User: The target is an HTH cro/C1-type domain-containing protein from Bacillota, and the binder is a nanobody.

Target sequence: MSTHPFRIIKPEAGGVGLKTRKLELGTKNLVGARVTQARLARGMKQIELLAQLQLSGVDLSVPALSLLEGQKRPVTDKELCALADALHVSVDWLLGR

Starting nanobody: QVQLQESGGGLVQPGGSLRLSCAASGDIPDTAIVGWYRQAPGHQRELVAVKLKSGRTLYTESVKGRFTISRDNARKMVYLQMNSLKPEDTAVYYCNAQYRRGGTISGPKYDYWGQGTQVTVSS

In silico complex, binder last:
């Protein structure tokens, strides 16, 4: 079950008048929204997830993880497995199965 | 068995500096990911700084430009230099080391934490 509001982390309001809005998810991967959900459920910042991914041999930049979570870049099978391990969820769960 | 021991915490005025040290009592491979986390009362523990096995360093946004993580593998030490301290930096700071046995991606994963050292920034 996990009905979850679909939310990209908004930037902090900095008094610059930037509009904050929910960005639309892309279609380049199947897992990004669930990656965000699982990461936030564990109280993890993206940099913490990046550190965990490197233990499994996956080295992403901060922008690359943001694109992945936004479903705006493909996810490799090695990345998928590392994400599941780092977030303590199954690959099937990440895929929505 | 690896044990981590933090030191260098204390009371400091806003704008001041502290250097935290973390001594390891066993062999931690050079490929280990080392980092500093902090936890303020009523808050979740958060990553402050991490040094990845590639050598790349990552910082939480609120400390960028003020904090520097470094590592001395020969002395088995990890450091956090904290400059321009703010009251918002008040927390217990924990040293962490994570690695896979043998340095391979297929080996068992180890995750070691220190006991924590208190940092208090107040006027």
């Amino acid at each position: 079950m996990s009905t979850h509001p679909f939310r990209i982390i908004k930037p902090e309001a900095g008094g610059v008048g930037l509009k904050t809005r929910k960005l639309e998810l892309g279609t380049k991967n199947l897992v990004g929204a669930r990656v965000t959900q699982a990461r936030l459920a564990r109280g993890m910042k993206q940099i913490e997830l990046l550190a965990q991914l490197q233990l499994s041999g996956v080295d992403l930049s901060v922008p690359a993880l943001s694109l992945l979570e936004g479903q705006k870049r493909p996810v490799t099978d090695k990345e998928l497995c590392a994400l599941a391990d780092a977030l303590h969820v199954s690959v099937d769960w990440l895929l929505g199965r | 068995q690896v044990q981590l021991q933090e030191s260098g915490g204390g009371l400091v005025q806003p704008g001041g500096s502290l250097r935290l040290s973390c001594a390891a009592s066993g062999d931690i491979p050079d490929t280990a990911i080392v980092g500093w986390y902090r936890q303020a009362p009523g808050h979740q523990r958060e990553l402050v700084a991490v040094k990845l096995k590639s050598g790349r360093t990552l910082y939480t946004e609120s400390v960028k430009g003020r904090f520097t993580i470094s590592r001395d593998n020969a002395r088995k030490m990890v450091y956090l230099q904290m400059n321009s301290l703010k009251p918002e930096d008040t927390a217990v700071y924990y040293c962490n080391a994570q690695y896979r046995r043998g340095g391979t991606i297929s080996g068992p994963k180890y995750d070691y934490w220190g006991q924590g050292t208190q940092v208090t920034v107040s006027s």

How does the starting design sit?

Advisor: All structures and binding outcomes here are computed, not measured. Numbering runs sequentially along each chain, with no antibody scheme.

The nanobody covers a helical stretch of the target. Its framework L47 lies against target I47 and E48, while its I33 in CDR1 and V50, L52 and L58 in CDR2 together cover target I47, L50, A51, Q54 and L55. Binder R56 reaches a neighbouring loop at target D59 and L60, and CDR3 meets target Q52, L55 and S56.

User: Binder L58 rests against target I47 and L50. What does the mutation L58H do?

Advisor: Predicted affinity is lower, so the starting design remains the running best. Histidine keeps target I47 but loses L50, the pose shifts, and binder R56 loses its hydrogen bond to target L60. A polar ring probably suits this hydrophobic patch less well than leucine.

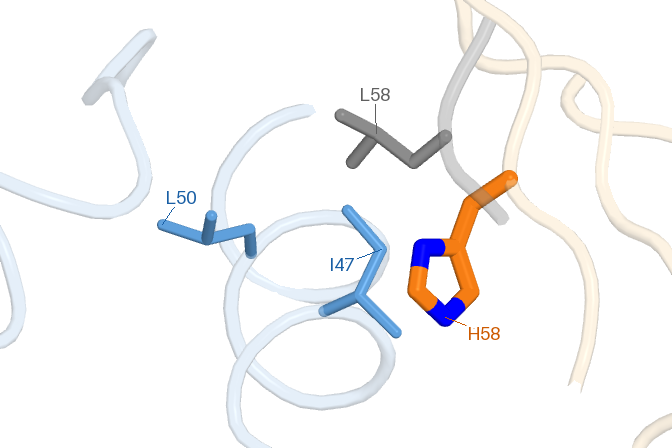
L58H beside target I47 and L50, with the old side chain gray, the new one orange and target residues blue. Dashes in these pictures mark polar contacts in a single prediction; some don't hold up in repeat predictions, and the text doesn't count them.

User: Binder S54 hydrogen-bonds to target Q54. What about S54T?

Advisor: It brings a predicted gain and is carried forward. Threonine only grazes target Q54 and D59, and the hydrogen bond is gone, so the contacts don't explain the improvement.

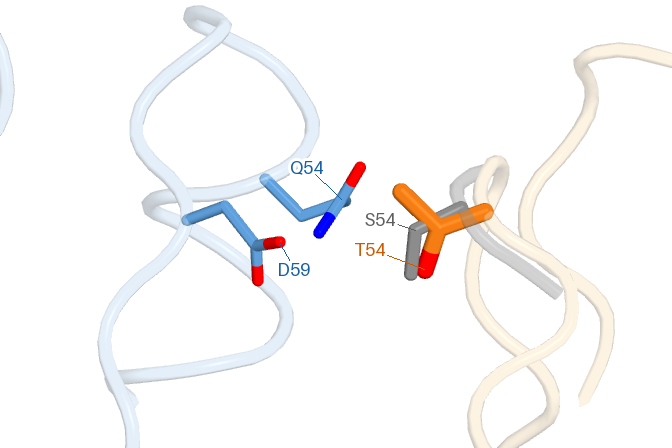
S54T with target Q54 and D59.

User: Next door, binder K53 touches target Q54 and hydrogen-bonds to its backbone. How does K53Q fare?

Advisor: Predicted affinity is about the same, and lysine stays. Glutamine still touches target Q54 and bonds to it through its own backbone, while binder I33 picks up target A51. The positive charge seems dispensable here.

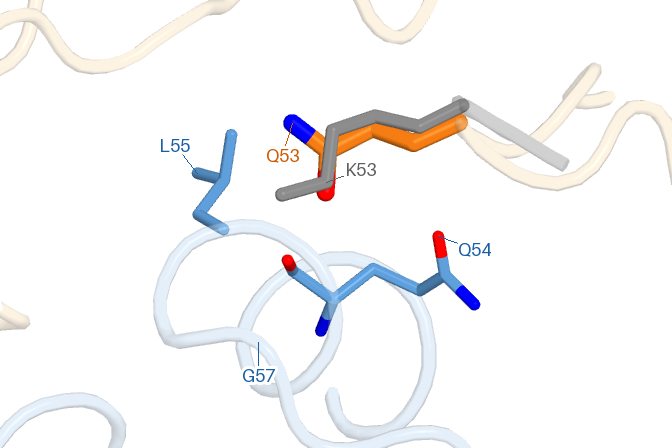
K53Q near target Q54, L55 and G57.

User: In the running best, R100 in CDR3 hydrogen-bonds to the backbone of target L55 and forms a salt bridge with target D85. What happens with R100E?

Advisor: It is predicted to bind more weakly. Glutamate loses both interactions and merely brushes target L55. It cannot donate a hydrogen bond to a backbone carbonyl, and its charge is probably unwelcome near target D85.

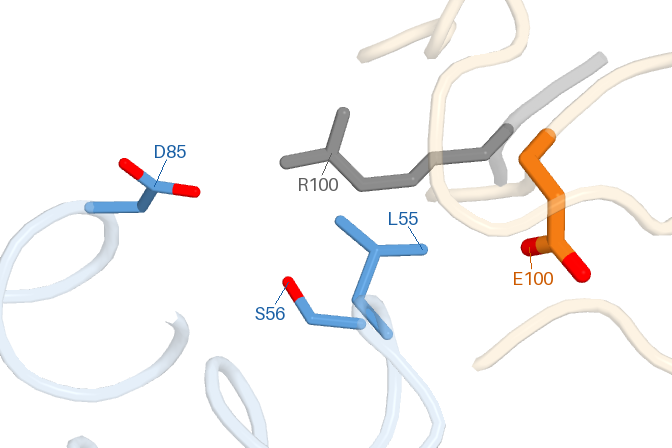
R100E with target L55, S56 and D85.

User: Binder L52 lies against target A51 and Q54. And L52T?

Advisor: That comes out behind in the prediction. Threonine keeps target Q54 but misses A51. Binder K53 also loses its packing and a hydrogen bond with target Q54, and binder R56 its bond to target L60. Leucine's longer hydrophobic side chain may help seat the rest of CDR2.

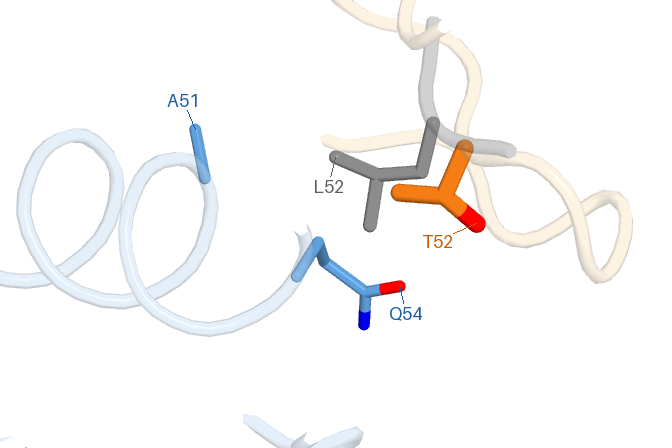
L52T beside target A51 and Q54.

User: In CDR1, I33 contacts target Q54 and L55. What does I33V do?

Advisor: Predicted binding is essentially unchanged, so isoleucine stays. Valine, one carbon smaller, gives up target Q54 but keeps L55, which suggests the lost contact contributes little.

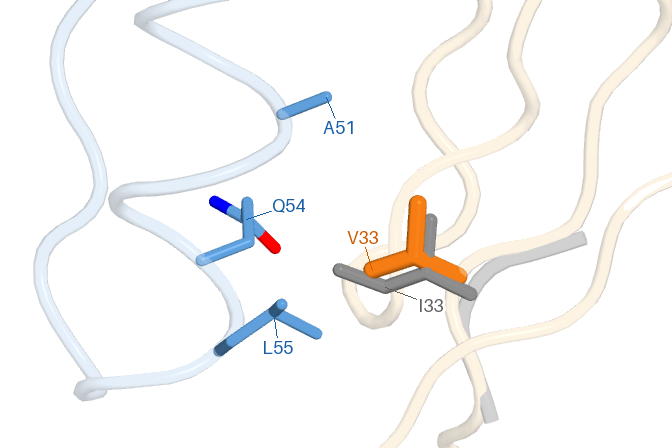
I33V with target A51, Q54 and L55.

User: Back at binder L58, against target I47 and L50, how does L58Y do?

Advisor: It is a predicted loss. Tyrosine touches only target I47, binder L47 loses its own contact with that residue, and binder R56 loses its bond to target L60. As with histidine, a flat ring seems a poor substitute for leucine's branched shape.

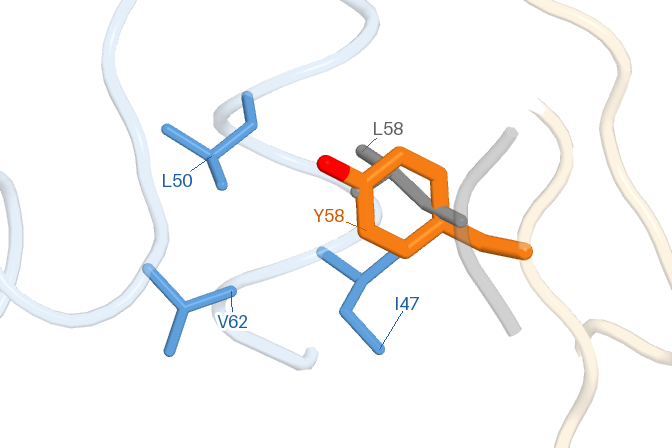
L58Y near target I47, L50 and V62.

User: What if binder K53, which touches and bonds to target Q54, gets the mutation K53N?

Advisor: The prediction is about level, and the running best keeps lysine. Asparagine also touches and hydrogen-bonds to target Q54, and binder I33 gains target A51. This position appears to accept polar side chains of different lengths.

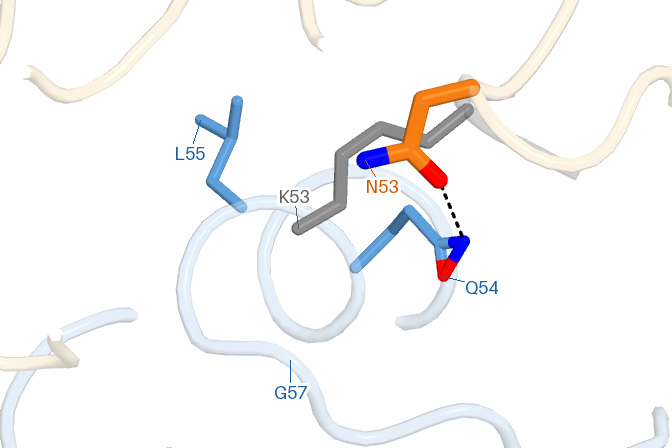
K53N with target Q54, L55 and G57.

User: And L58F, replacing the binder leucine that meets target I47 and L50?

Advisor: Predicted affinity is much lower. Phenylalanine keeps target I47 and reaches V62, and binder I33 gains target A51, but the contact with target L50 goes. Histidine, tyrosine and phenylalanine all lose it, so shape probably matters more here than hydrophobicity alone.

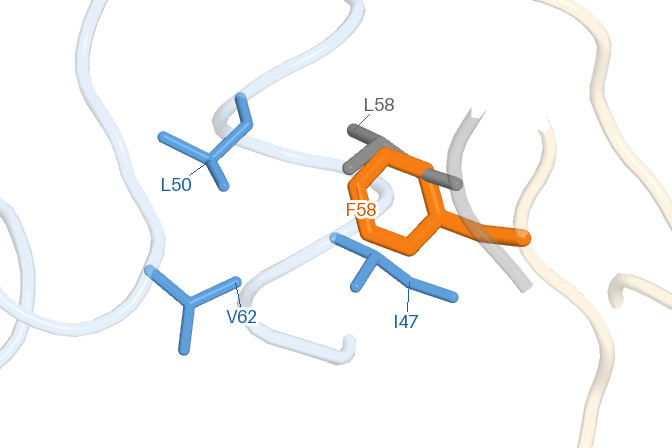
L58F beside target I47, L50 and V62.

User: Q98 in CDR3 hydrogen-bonds to target Q52 and leans on target L55. What comes of Q98V?

Advisor: It is predicted to diminish binding. Valine retains target L55 but is probably too short to reach target Q52, leaving nothing in place of the hydrogen bond.

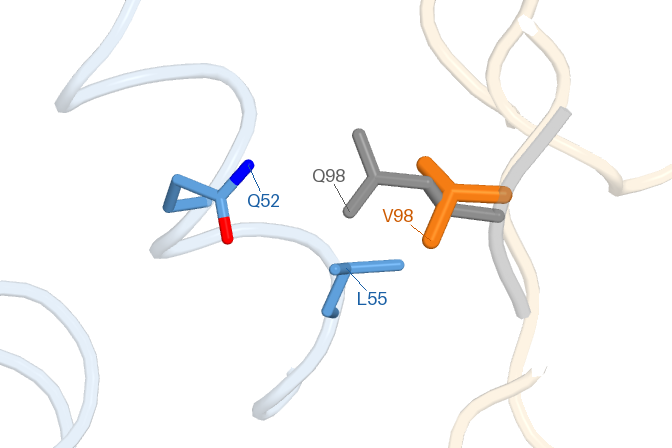
Q98V with target Q52 and L55.

User: R56 in CDR2 forms a salt bridge with target D59 and hydrogen-bonds to the backbone of target L60. What about R56W?

Advisor: The predicted loss is large. The complex cannot be modelled with confidence, so there are no new contacts to describe. A plausible cause is that tryptophan, bulky and uncharged, cannot replace arginine's pairing with the acidic loop.

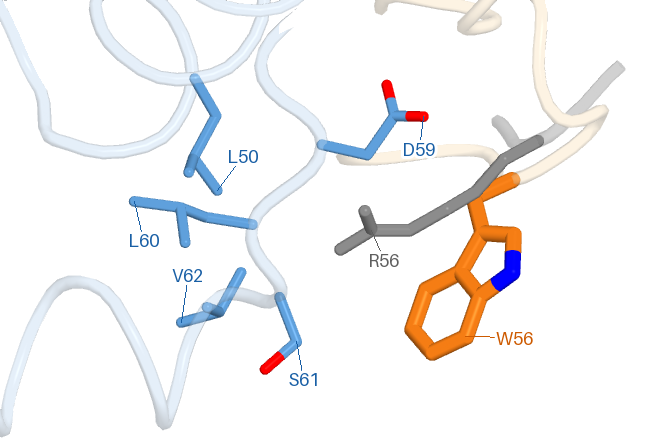
R56W with target L50, D59, L60, S61 and V62.

User: Returning to binder Q98, with its bond to target Q52 and contact with target L55, how does Q98M fare?

Advisor: It comes out ahead in the prediction, making S54T+Q98M the running best. Methionine lies against target A51, Q52 and L55. Its long, flexible, nonpolar side chain seems to cover enough of the helix to outweigh the lost hydrogen bond.

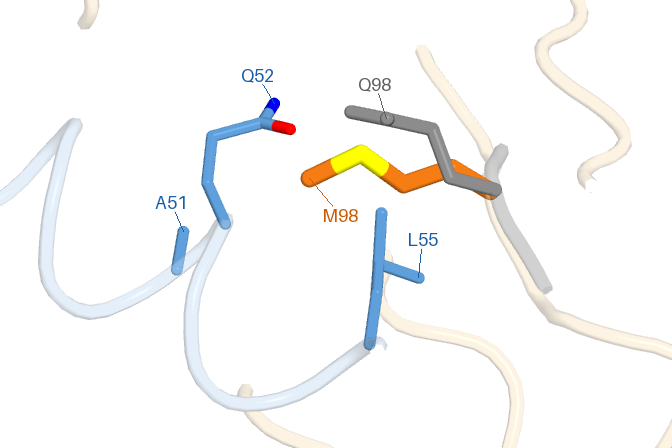
Q98M beside target A51, Q52 and L55.

User: With binder M98 now spanning target A51, Q52 and L55, what does M98I do?

Advisor: That design is predicted to bind more weakly, so methionine stays. Isoleucine holds only target L55, although binder I33 picks up target A51. Like valine, it branches close to the backbone and probably lacks the necessary reach.

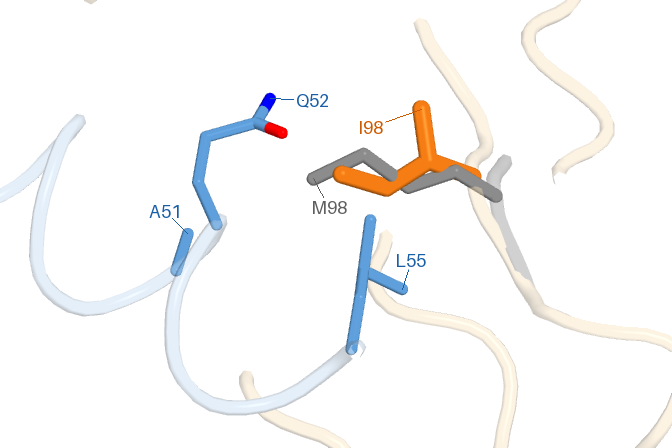
M98I with target A51, Q52 and L55.

User: Binder R100 still bonds to the target's L55 backbone and pairs with its D85. How about R100Y?

Advisor: Predicted affinity is lower. Tyrosine rests against target L55 but makes neither polar interaction, and binder M98 loses target A51. Together with the glutamate round, this suggests that arginine's hydrogen-bonding, positively charged tip is hard to replace.

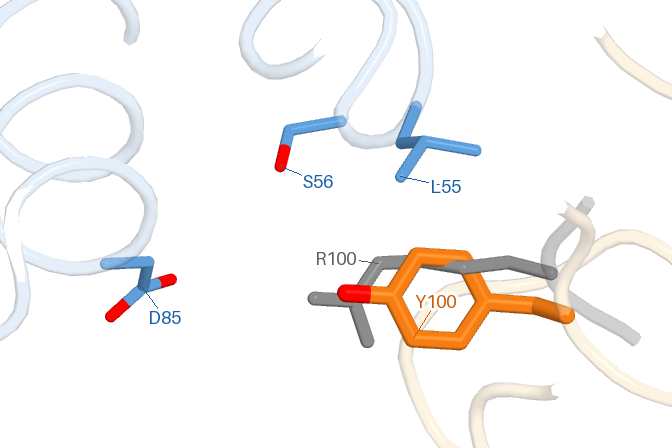
R100Y near target L55, S56 and D85.

User: What does I33F do to the binder residue that sits against target Q54 and L55?

Advisor: It comes out far behind in the prediction. Phenylalanine touches target A51 and L55, and binder I105 gains target A82. However, binder K53 loses its packing and backbone hydrogen bond with target Q54, and binder L58 loses target L50. Since the smaller valine is tolerated, the ring's bulk probably disturbs how CDR2 sits.

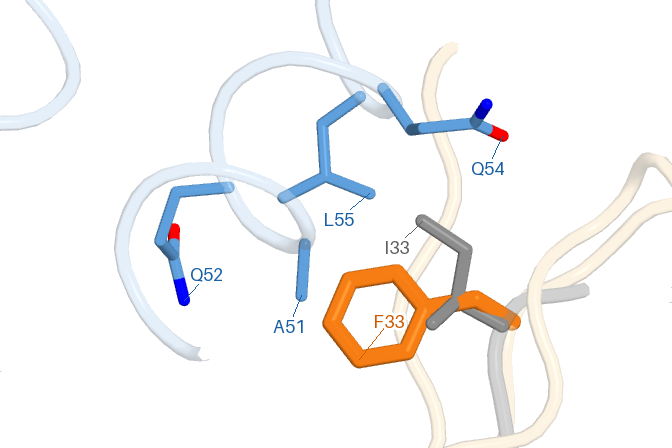
I33F with target A51, Q52, Q54 and L55.

User: Y99 in CDR3 only skims target L55. What happens with Y99T?

Advisor: Predicted binding holds about steady, and the mutation is not kept. Threonine is just as marginal a contact. Binder K109 gains a salt bridge with target D85 while binder M98 loses target A51 and Q52, changes that may offset each other.

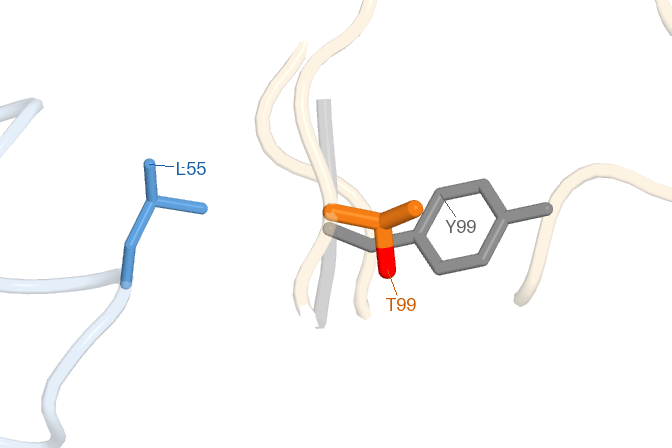
Y99T beside target L55.

User: Further along CDR3, I105 touches target S56. And I105G?

Advisor: There is little predicted change, so isoleucine stays. Glycine hardly meets target L55 and S56, and binder R100 loses its salt bridge with target D85. Neither the isoleucine side chain nor that bridge appears essential, so R100's hydrogen bond may be its more important contribution.

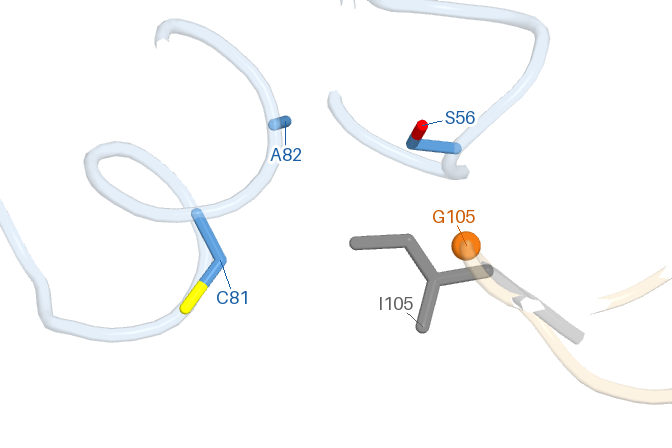
I105G with target S56, C81 and A82.

User: Binder K53 lies against target Q54, with hydrogen bonds involving each residue's backbone. What does K53R do?

Advisor: It is predicted to boost binding and joins the running best. Arginine keeps the contact and the bond from its own backbone, but not the bond to the target's backbone. Binder T54 now settles against target D59, and binder I105 against target G57. The benefit may lie in these adjustments, since arginine itself adds no contact.

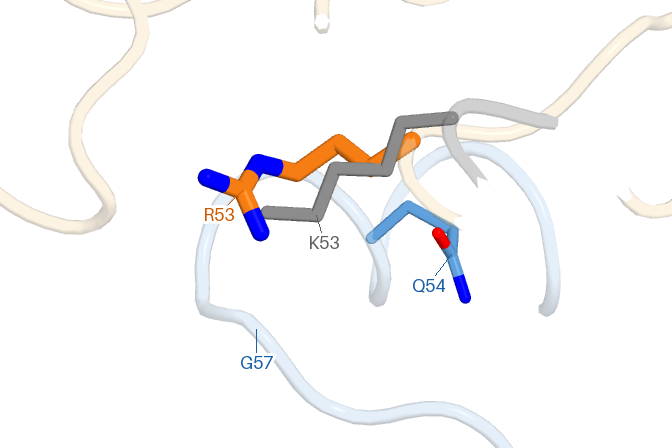
K53R near target Q54 and G57.

User: Which design is best overall?

Advisor: It is K53R+S54T+Q98M, which is predicted to bind far more tightly than the start and has a confidently modelled interface.

Final sequence: QVQLQESGGGLVQPGGSLRLSCAASGDIPDTAIVGWYRQAPGHQRELVAVKLRTGRTLYTESVKGRFTISRDNARKMVYLQMNSLKPEDTAVYYCNAMYRRGGTISGPKYDYWGQGTQVTVSS

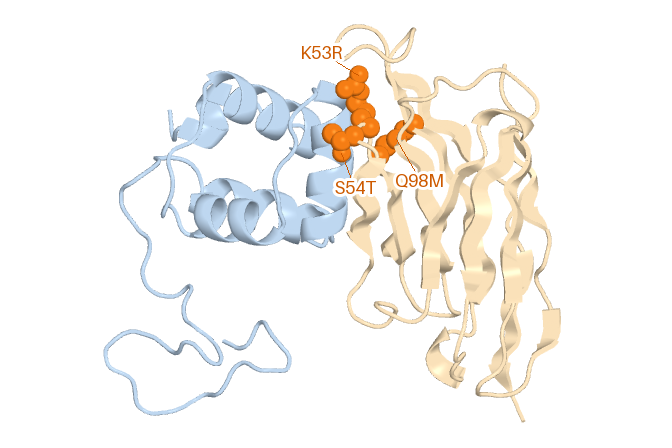
The whole final complex, with the target pale blue, the binder pale orange and the side chains of K53R+S54T+Q98M as orange spheres.

User: What does this target want from a binder?

Advisor: The predictions favor well-fitted, non-aromatic hydrophobic side chains along the target helix from I47 to L55. On the binder, that means leucine at 58 against target L50, leucine at 52 against target A51 and Q54, isoleucine or valine at 33 against target L55, and methionine at 98 across target A51, Q52 and L55. Binder L47 and V50 add packing, and binder E46 pairs with target K45 in the final model, though no round tests them.

Around this patch, the predictions favor arginine at binder 56, for target D59 and the L60 backbone, and at binder 100, for the target's L55 backbone. Binder 53 accepts several polar residues and does best with arginine, and threonine is preferred to serine at binder 54. Binder 99 and 105 each tolerate a smaller residue.

The binder changes to avoid, according to the predictions, are rings at 33 and 58, short side chains that branch near the backbone at 52 and 98, an aromatic replacement for R56 or R100, and a negative charge at 100.